Reshaping a nanobody against the UPF0102 protein SPICUR_07695

The target, SPICUR_07695 from Gammaproteobacteria, has this sequence: MNETPRARGAAAEDHALHYLQREGLRLKTRNFRIRRGEIDLIMEDNGEIVFVEVRARQSSRFGDGIDSITVAKRRRLIAAARAWLQRQRDEPMTRFDVIAVEPNTHQVEWIRDAFHADD

The starting binder is a nanobody of 118 residues: QVQLVQSGGGLVQAGGSLRLSCAASVRISSLFAMGWYRQAPGKQRELVADISSYGYTIYADSGKGRFTISRDNAKNTVYLQMNRLKPEDTAVYYCHAQLDFSPDNTAWGQGTQVTVSS

The site centres on a target helix running through A10, A11, D14, H15, L17, H18, Y19, Q21 and R22, with strand residues such as R30 and H106 alongside. The binder reaches it with its three CDR loops and part of its framework. Numbering is sequential along each chain, not by an antibody scheme. Every structure and every effect on binding described here is computed, not measured. Each mutant is made from, and compared with, the best design so far, called the working design.

What does S52N do in CDR2, where the binder's serine makes no steady contact with the target? The mutant is predicted to bind far better and becomes the working design. N52 lightly brushes target A11, D14, H15 and H18, while binder F101 shifts from target L17 to L27. The longer polar side chain may fill a gap against the helix, though such light contacts hardly explain so large a gain.

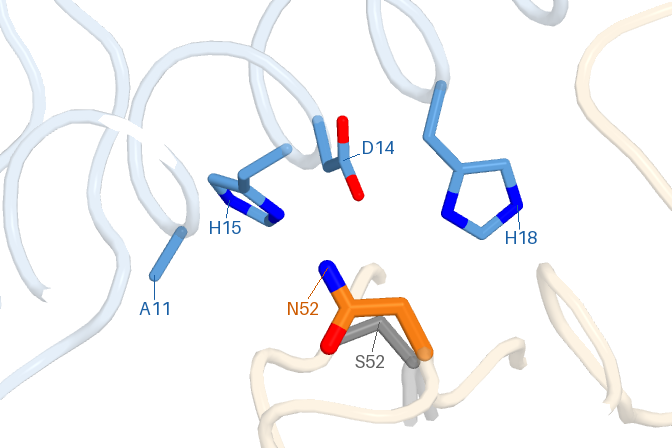
S52N beside target A11, D14, H15 and H18, with the old side chain gray, the new one orange and target residues blue. Dashes in these pictures mark polar contacts in a single prediction; the text follows the consensus of the predictions, so the two can differ.

How does H96E fare, replacing a CDR3 histidine that only grazes target R22? Predicted binding is far worse, and H96 stays. The glutamate does form a salt bridge with R22, so the contacts leave the loss unexplained. Binder D50 already pairs with that arginine, and a second acid nearby may cost more than it returns.

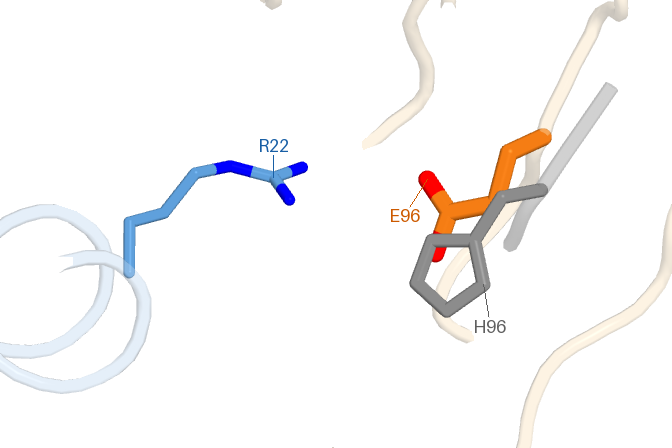
H96E with target R22.

What about A33P, at the CDR1 alanine that rests against target H18? This mutant is predicted to bind far worse. No reliable binding arrangement emerges, perhaps because proline's ring crowds H18 or distorts the loop's backbone.

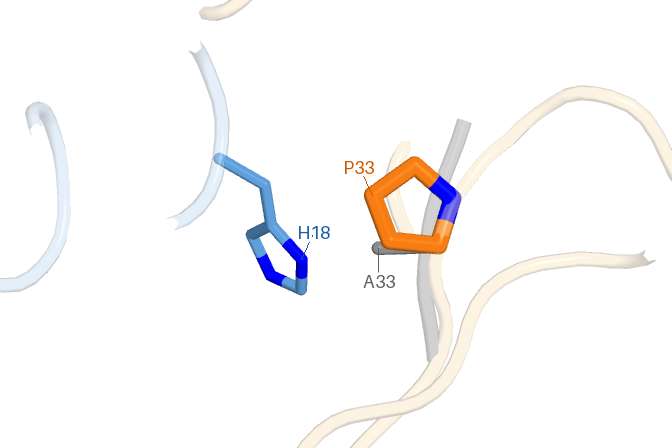
A33P laid onto the earlier design's pose, with target H18.

In CDR3, Q98 hydrogen bonds to target Q21 and R22, so what follows from Q98L? The prediction is for worse binding. Leucine has only a glancing contact with target H18. Its side chain cannot hydrogen bond, which probably makes it a poor match for this polar stretch of helix.

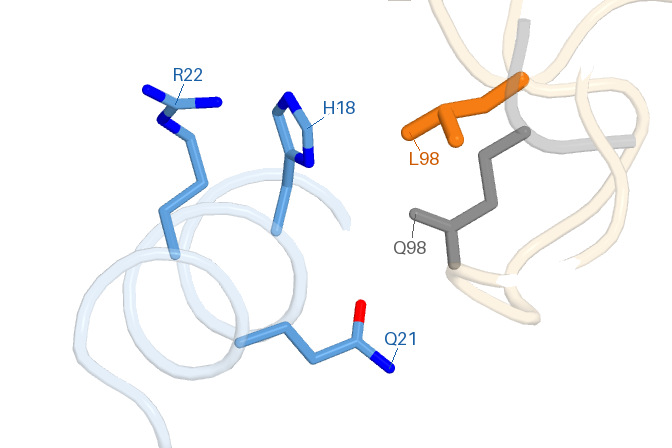
Q98L with target H18, Q21 and R22.

What happens with N52L, where the asparagine lightly meets target A11, D14, H15 and H18? The mutant is predicted to bind far worse, and N52 is kept. The model cannot place it with confidence. Leucine is about the size of asparagine, so polarity or shape likely matters beside the target's aspartate and histidines.

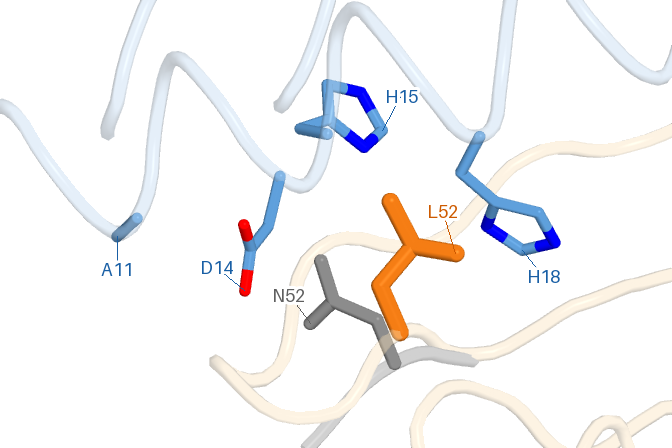
N52L laid onto the earlier design's pose, with target A11, D14, H15 and H18.

How does Y56L compare, given that this CDR2 tyrosine lies against the target's A11, H15, V101, P103 and H106? It is predicted to bind worse. Leucine retains only H15 and H106. Binder T57 loses its hydrogen bonding to H106 and binder Y54 leaves target A10, although binder D50 gains packing against target R22. The broad ring seems to span the patch and steady the loop better than leucine can.

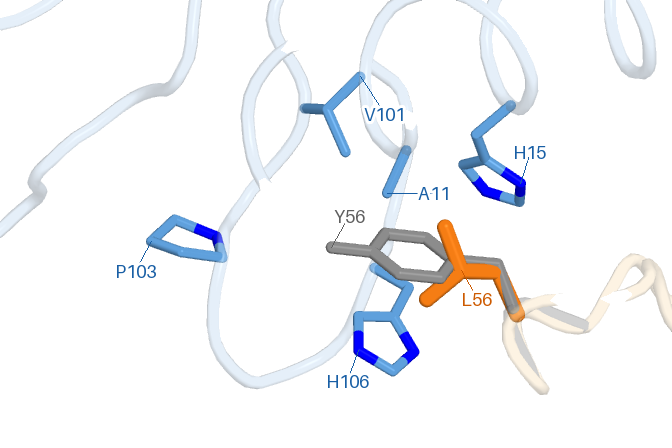
Y56L with target A11, H15, V101, P103 and H106.

What comes of D50L, at the CDR2 aspartate that hydrogen bonds to and packs against target H18 and forms a salt bridge with R22? Far worse binding is predicted. No dependable pose is found. Leucine offers neither charge nor hydrogen bonding, so it presumably leaves both target side chains without their polar partner.

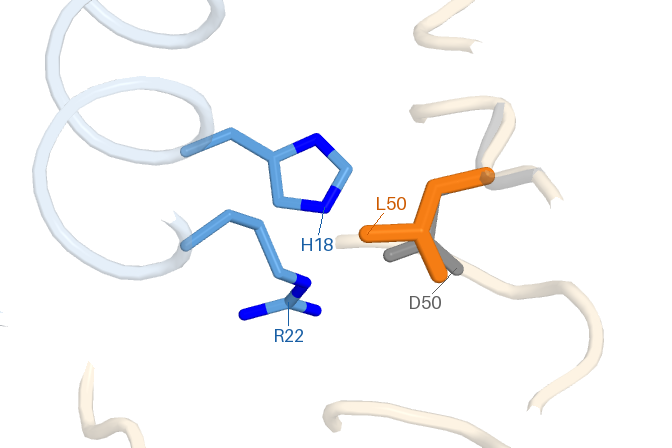
D50L laid onto the earlier design's pose, with target H18 and R22.

What does A33Q make of the binder alanine's contact with target H18? The mutant is predicted to bind far worse, with no settled position on the target. Taken with the proline result, this suggests that there is room here for little more than a methyl group.

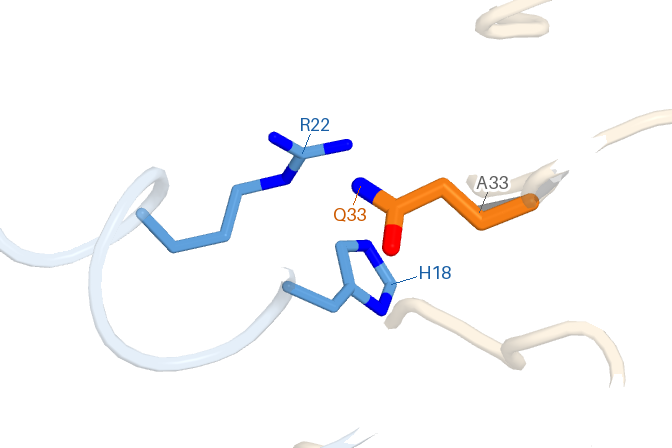
A33Q laid onto the earlier design's pose, with target H18 and R22.

What is the effect of Y54F, at the CDR2 tyrosine that covers target A10, A11 and D14? Binding is predicted to be worse. Phenylalanine covers the same residues, so packing does not account for the difference. The missing hydroxyl may help near D14 and the solvent, although no hydrogen bond from it to the target appears in the working design.

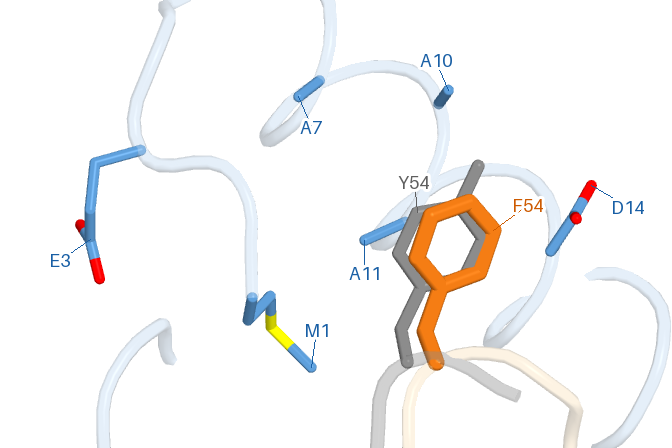
Y54F with target residues including A10, A11 and D14.

How does the binder take D50P, at the aspartate paired with target H18 and R22? It is predicted to bind far worse. Its placement becomes uncertain, probably because proline removes the acid and may also disturb the strand leading into CDR2.

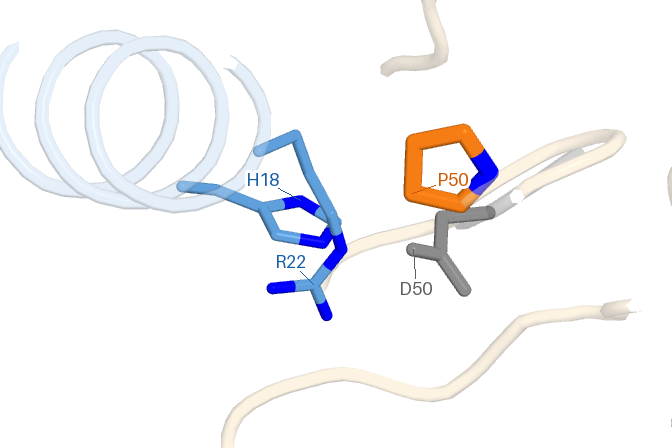
D50P laid onto the earlier design's pose, with target H18 and R22.

And Y54E, which puts an acid where the binder's ring meets target A10, A11 and D14? The calculation predicts far worse binding and yields no trustworthy pose. Glutamate lacks a flat face to lay on the alanines, and its charge may be repelled by D14.

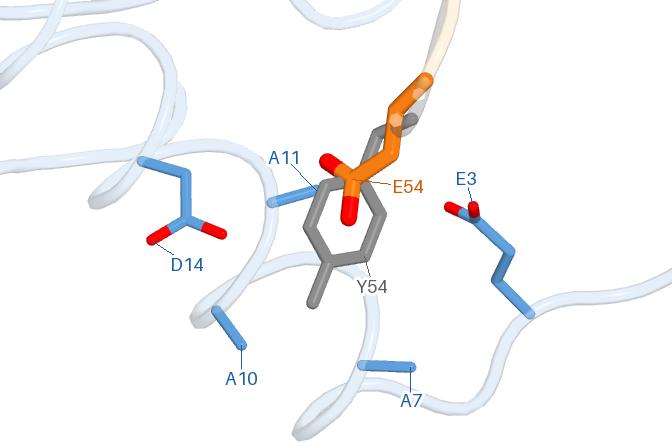
Y54E with target E3, A7, A10, A11 and D14.

Where does F32G lead, given that this CDR1 phenylalanine sits against target D14, L17 and H18? The mutant is predicted to bind far worse. It finds no convincing fit. Glycine has no side chain, so it likely leaves a hollow over the helix and loosens the loop.

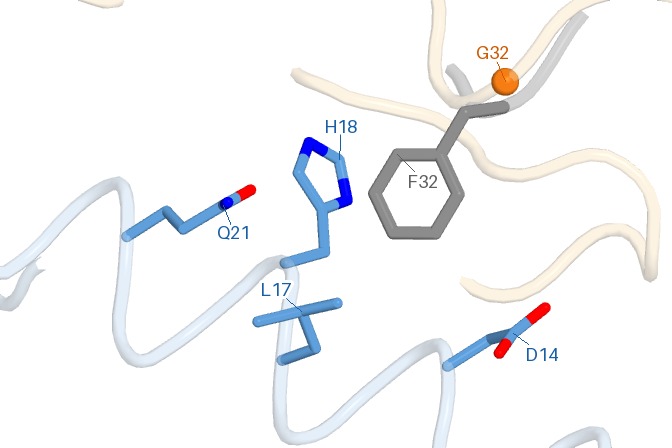
F32G laid onto the earlier design's pose, with target D14, L17, H18 and Q21.

What if D50Y sets a tyrosine in place of the aspartate engaging target H18 and R22? Predicted binding is far worse, with no reliable pose. Tyrosine can hydrogen bond, but it is bulky and uncharged. Together with leucine and proline, it points to a need for a compact acid here.

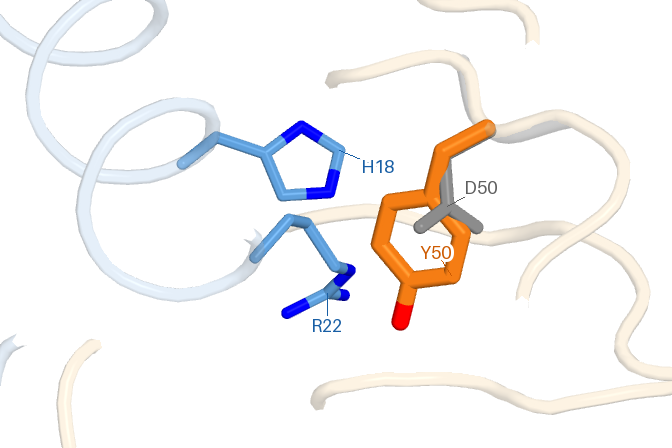
D50Y laid onto the earlier design's pose, with target H18 and R22.

How does Y54L behave on the tyrosine's patch of target A10, A11 and D14? It is predicted to bind far worse. Leucine reaches only A11. Elsewhere, binder F32 loses target D14, binder Y56 loses target P103, and binder F101 slips from target L27 back to L17. Since phenylalanine costs less than leucine or glutamate, the aromatic ring seems to matter most, with the hydroxyl adding to it.

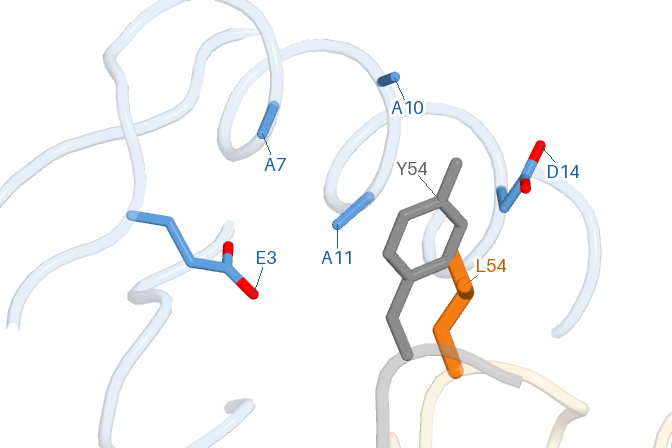
Y54L with target E3, A7, A10, A11 and D14.

What does Y56T bring to the position that touches the target's A11, H15, V101, P103 and H106? Far worse binding is expected from the model, which cannot settle on a pose. Threonine is shorter than leucine and probably leaves most of this patch uncovered.

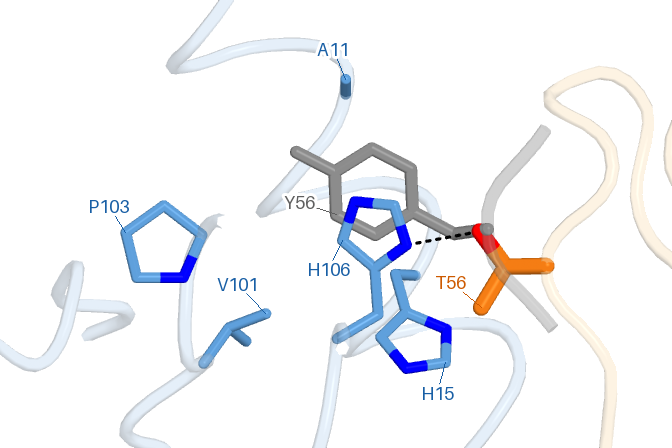
Y56T with target A11, H15, V101, P103 and H106.

How does the longer polar side chain of Y56Q do on that same patch? This mutant is predicted to bind far worse and has no well-defined pose. Leucine loses less than either polar replacement, which suggests that nonpolar surface counts here and that a broad ring supplies it best.

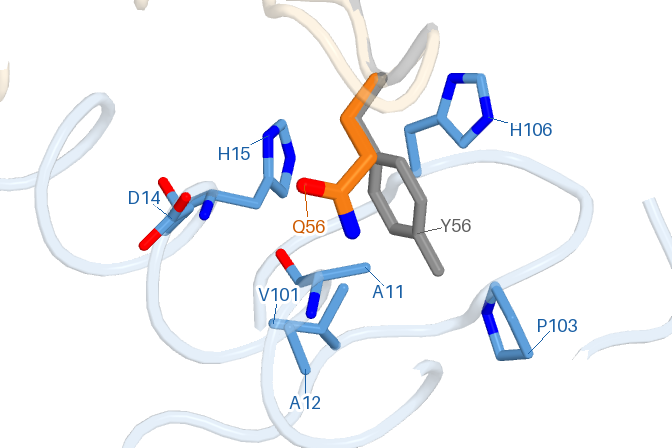
Y56Q laid onto the earlier design's pose, with target residues including A11, H15, V101, P103 and H106.

What happens with F101R in CDR3, where the phenylalanine packs against target L27 and R30 and its backbone hydrogen bonds to Q21? The mutant is predicted to bind better and becomes the working design. Arginine keeps the backbone bond, lies against L17 and R30, and forms a salt bridge with target D14. That pairing plausibly outweighs the like charge of nearby R30. It also comes with losses in CDR2: Y54 leaves target A10, Y56 leaves target P103, and T57 gives up its backbone bond to target H106.

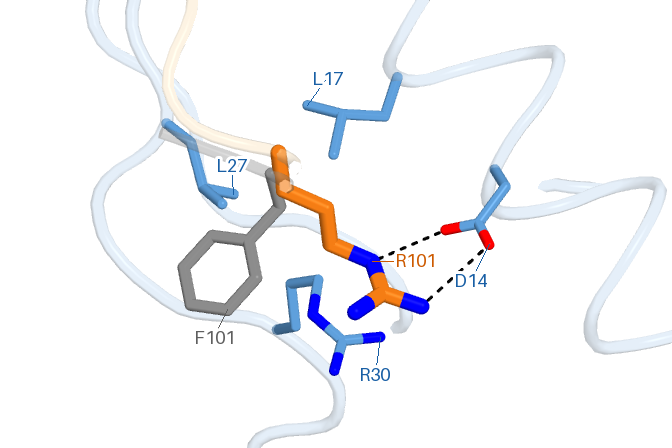
F101R with target D14, L17, L27 and R30.

What about G55Y, at a CDR2 glycine that only skims target H106? Binding is predicted to be worse, so G55 remains. The new residue's backbone hydrogen bonds to H106, and the CDR2 contacts just lost all return, so the contacts do not explain the result. Glycine may allow a turn that a larger residue strains.

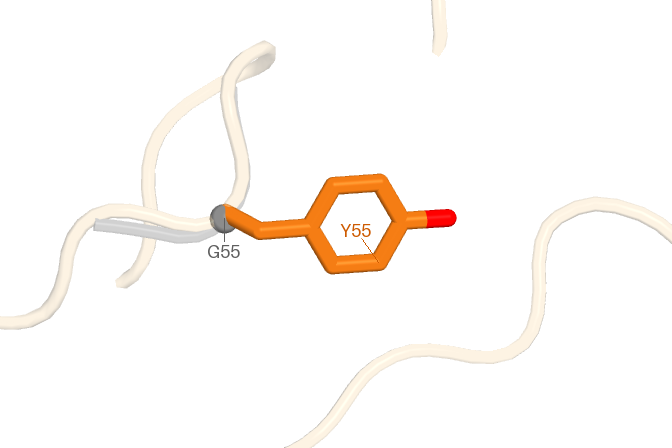
G55Y, with no target residue close enough to be drawn.

How does P103I turn out, at the binder's CDR3 proline that rests on target Q21? It is predicted to bind better and is carried forward. Isoleucine still rests on Q21, while binder D104 gains a salt bridge with target R26 and binder Y54 a hydrogen bond to target D14. Releasing proline's backbone constraint may let the loop settle differently, so the benefit could be largely indirect.

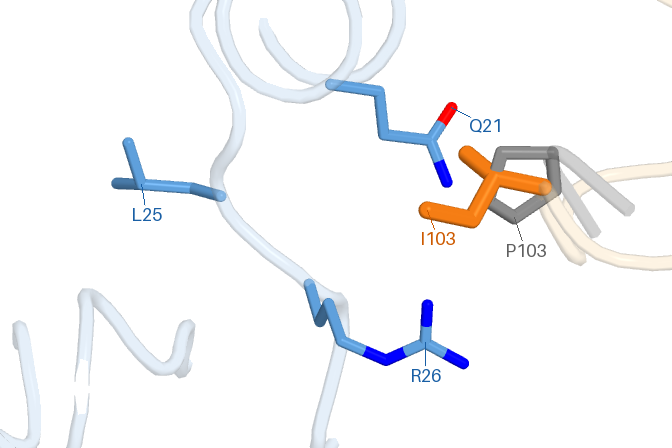
P103I with target Q21, L25 and R26.

The best design overall combines S52N, F101R and P103I. It is predicted to bind far better than the start, with moderate confidence in the modelled interface.

Its sequence is: QVQLVQSGGGLVQAGGSLRLSCAASVRISSLFAMGWYRQAPGKQRELVADINSYGYTIYADSGKGRFTISRDNAKNTVYLQMNRLKPEDTAVYYCHAQLDRSIDNTAWGQGTQVTVSS

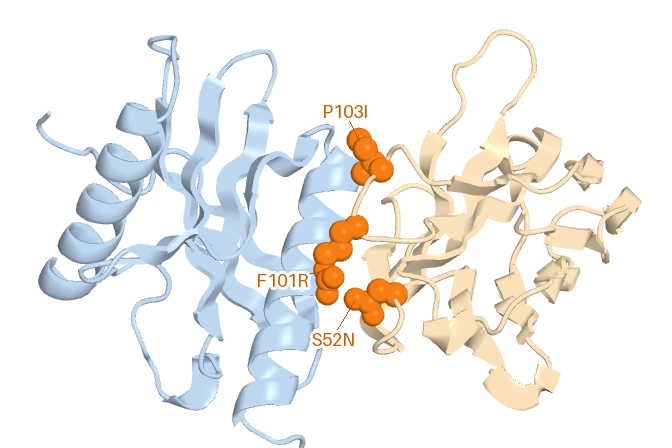
The whole final complex, with the target pale blue, the binder pale orange and the side chains that differ from the start as orange spheres.

For this target, the predictions favor a close fit around its H18: the binder's aromatic F32, small A33, polar N52 and compact, acidic D50, which also pairs with target R22. They favor tyrosines at binder positions 54 and 56, covering target A11, D14, H15 and H106, with glycine between them. In CDR3 they favor a hydrogen-bonding Q98 facing target Q21 and R22, a positive R101 reaching target D14, and isoleucine over proline at 103, with D104 meeting target R26.

The predictions argue against enlarging binder position 33, putting leucine at 50, 52 or 98, removing the rings at 32, 54 or 56, and adding an acid at 54 or 96. An extra contact is not enough on its own, since H96E and G55Y each add one and are predicted to bind worse.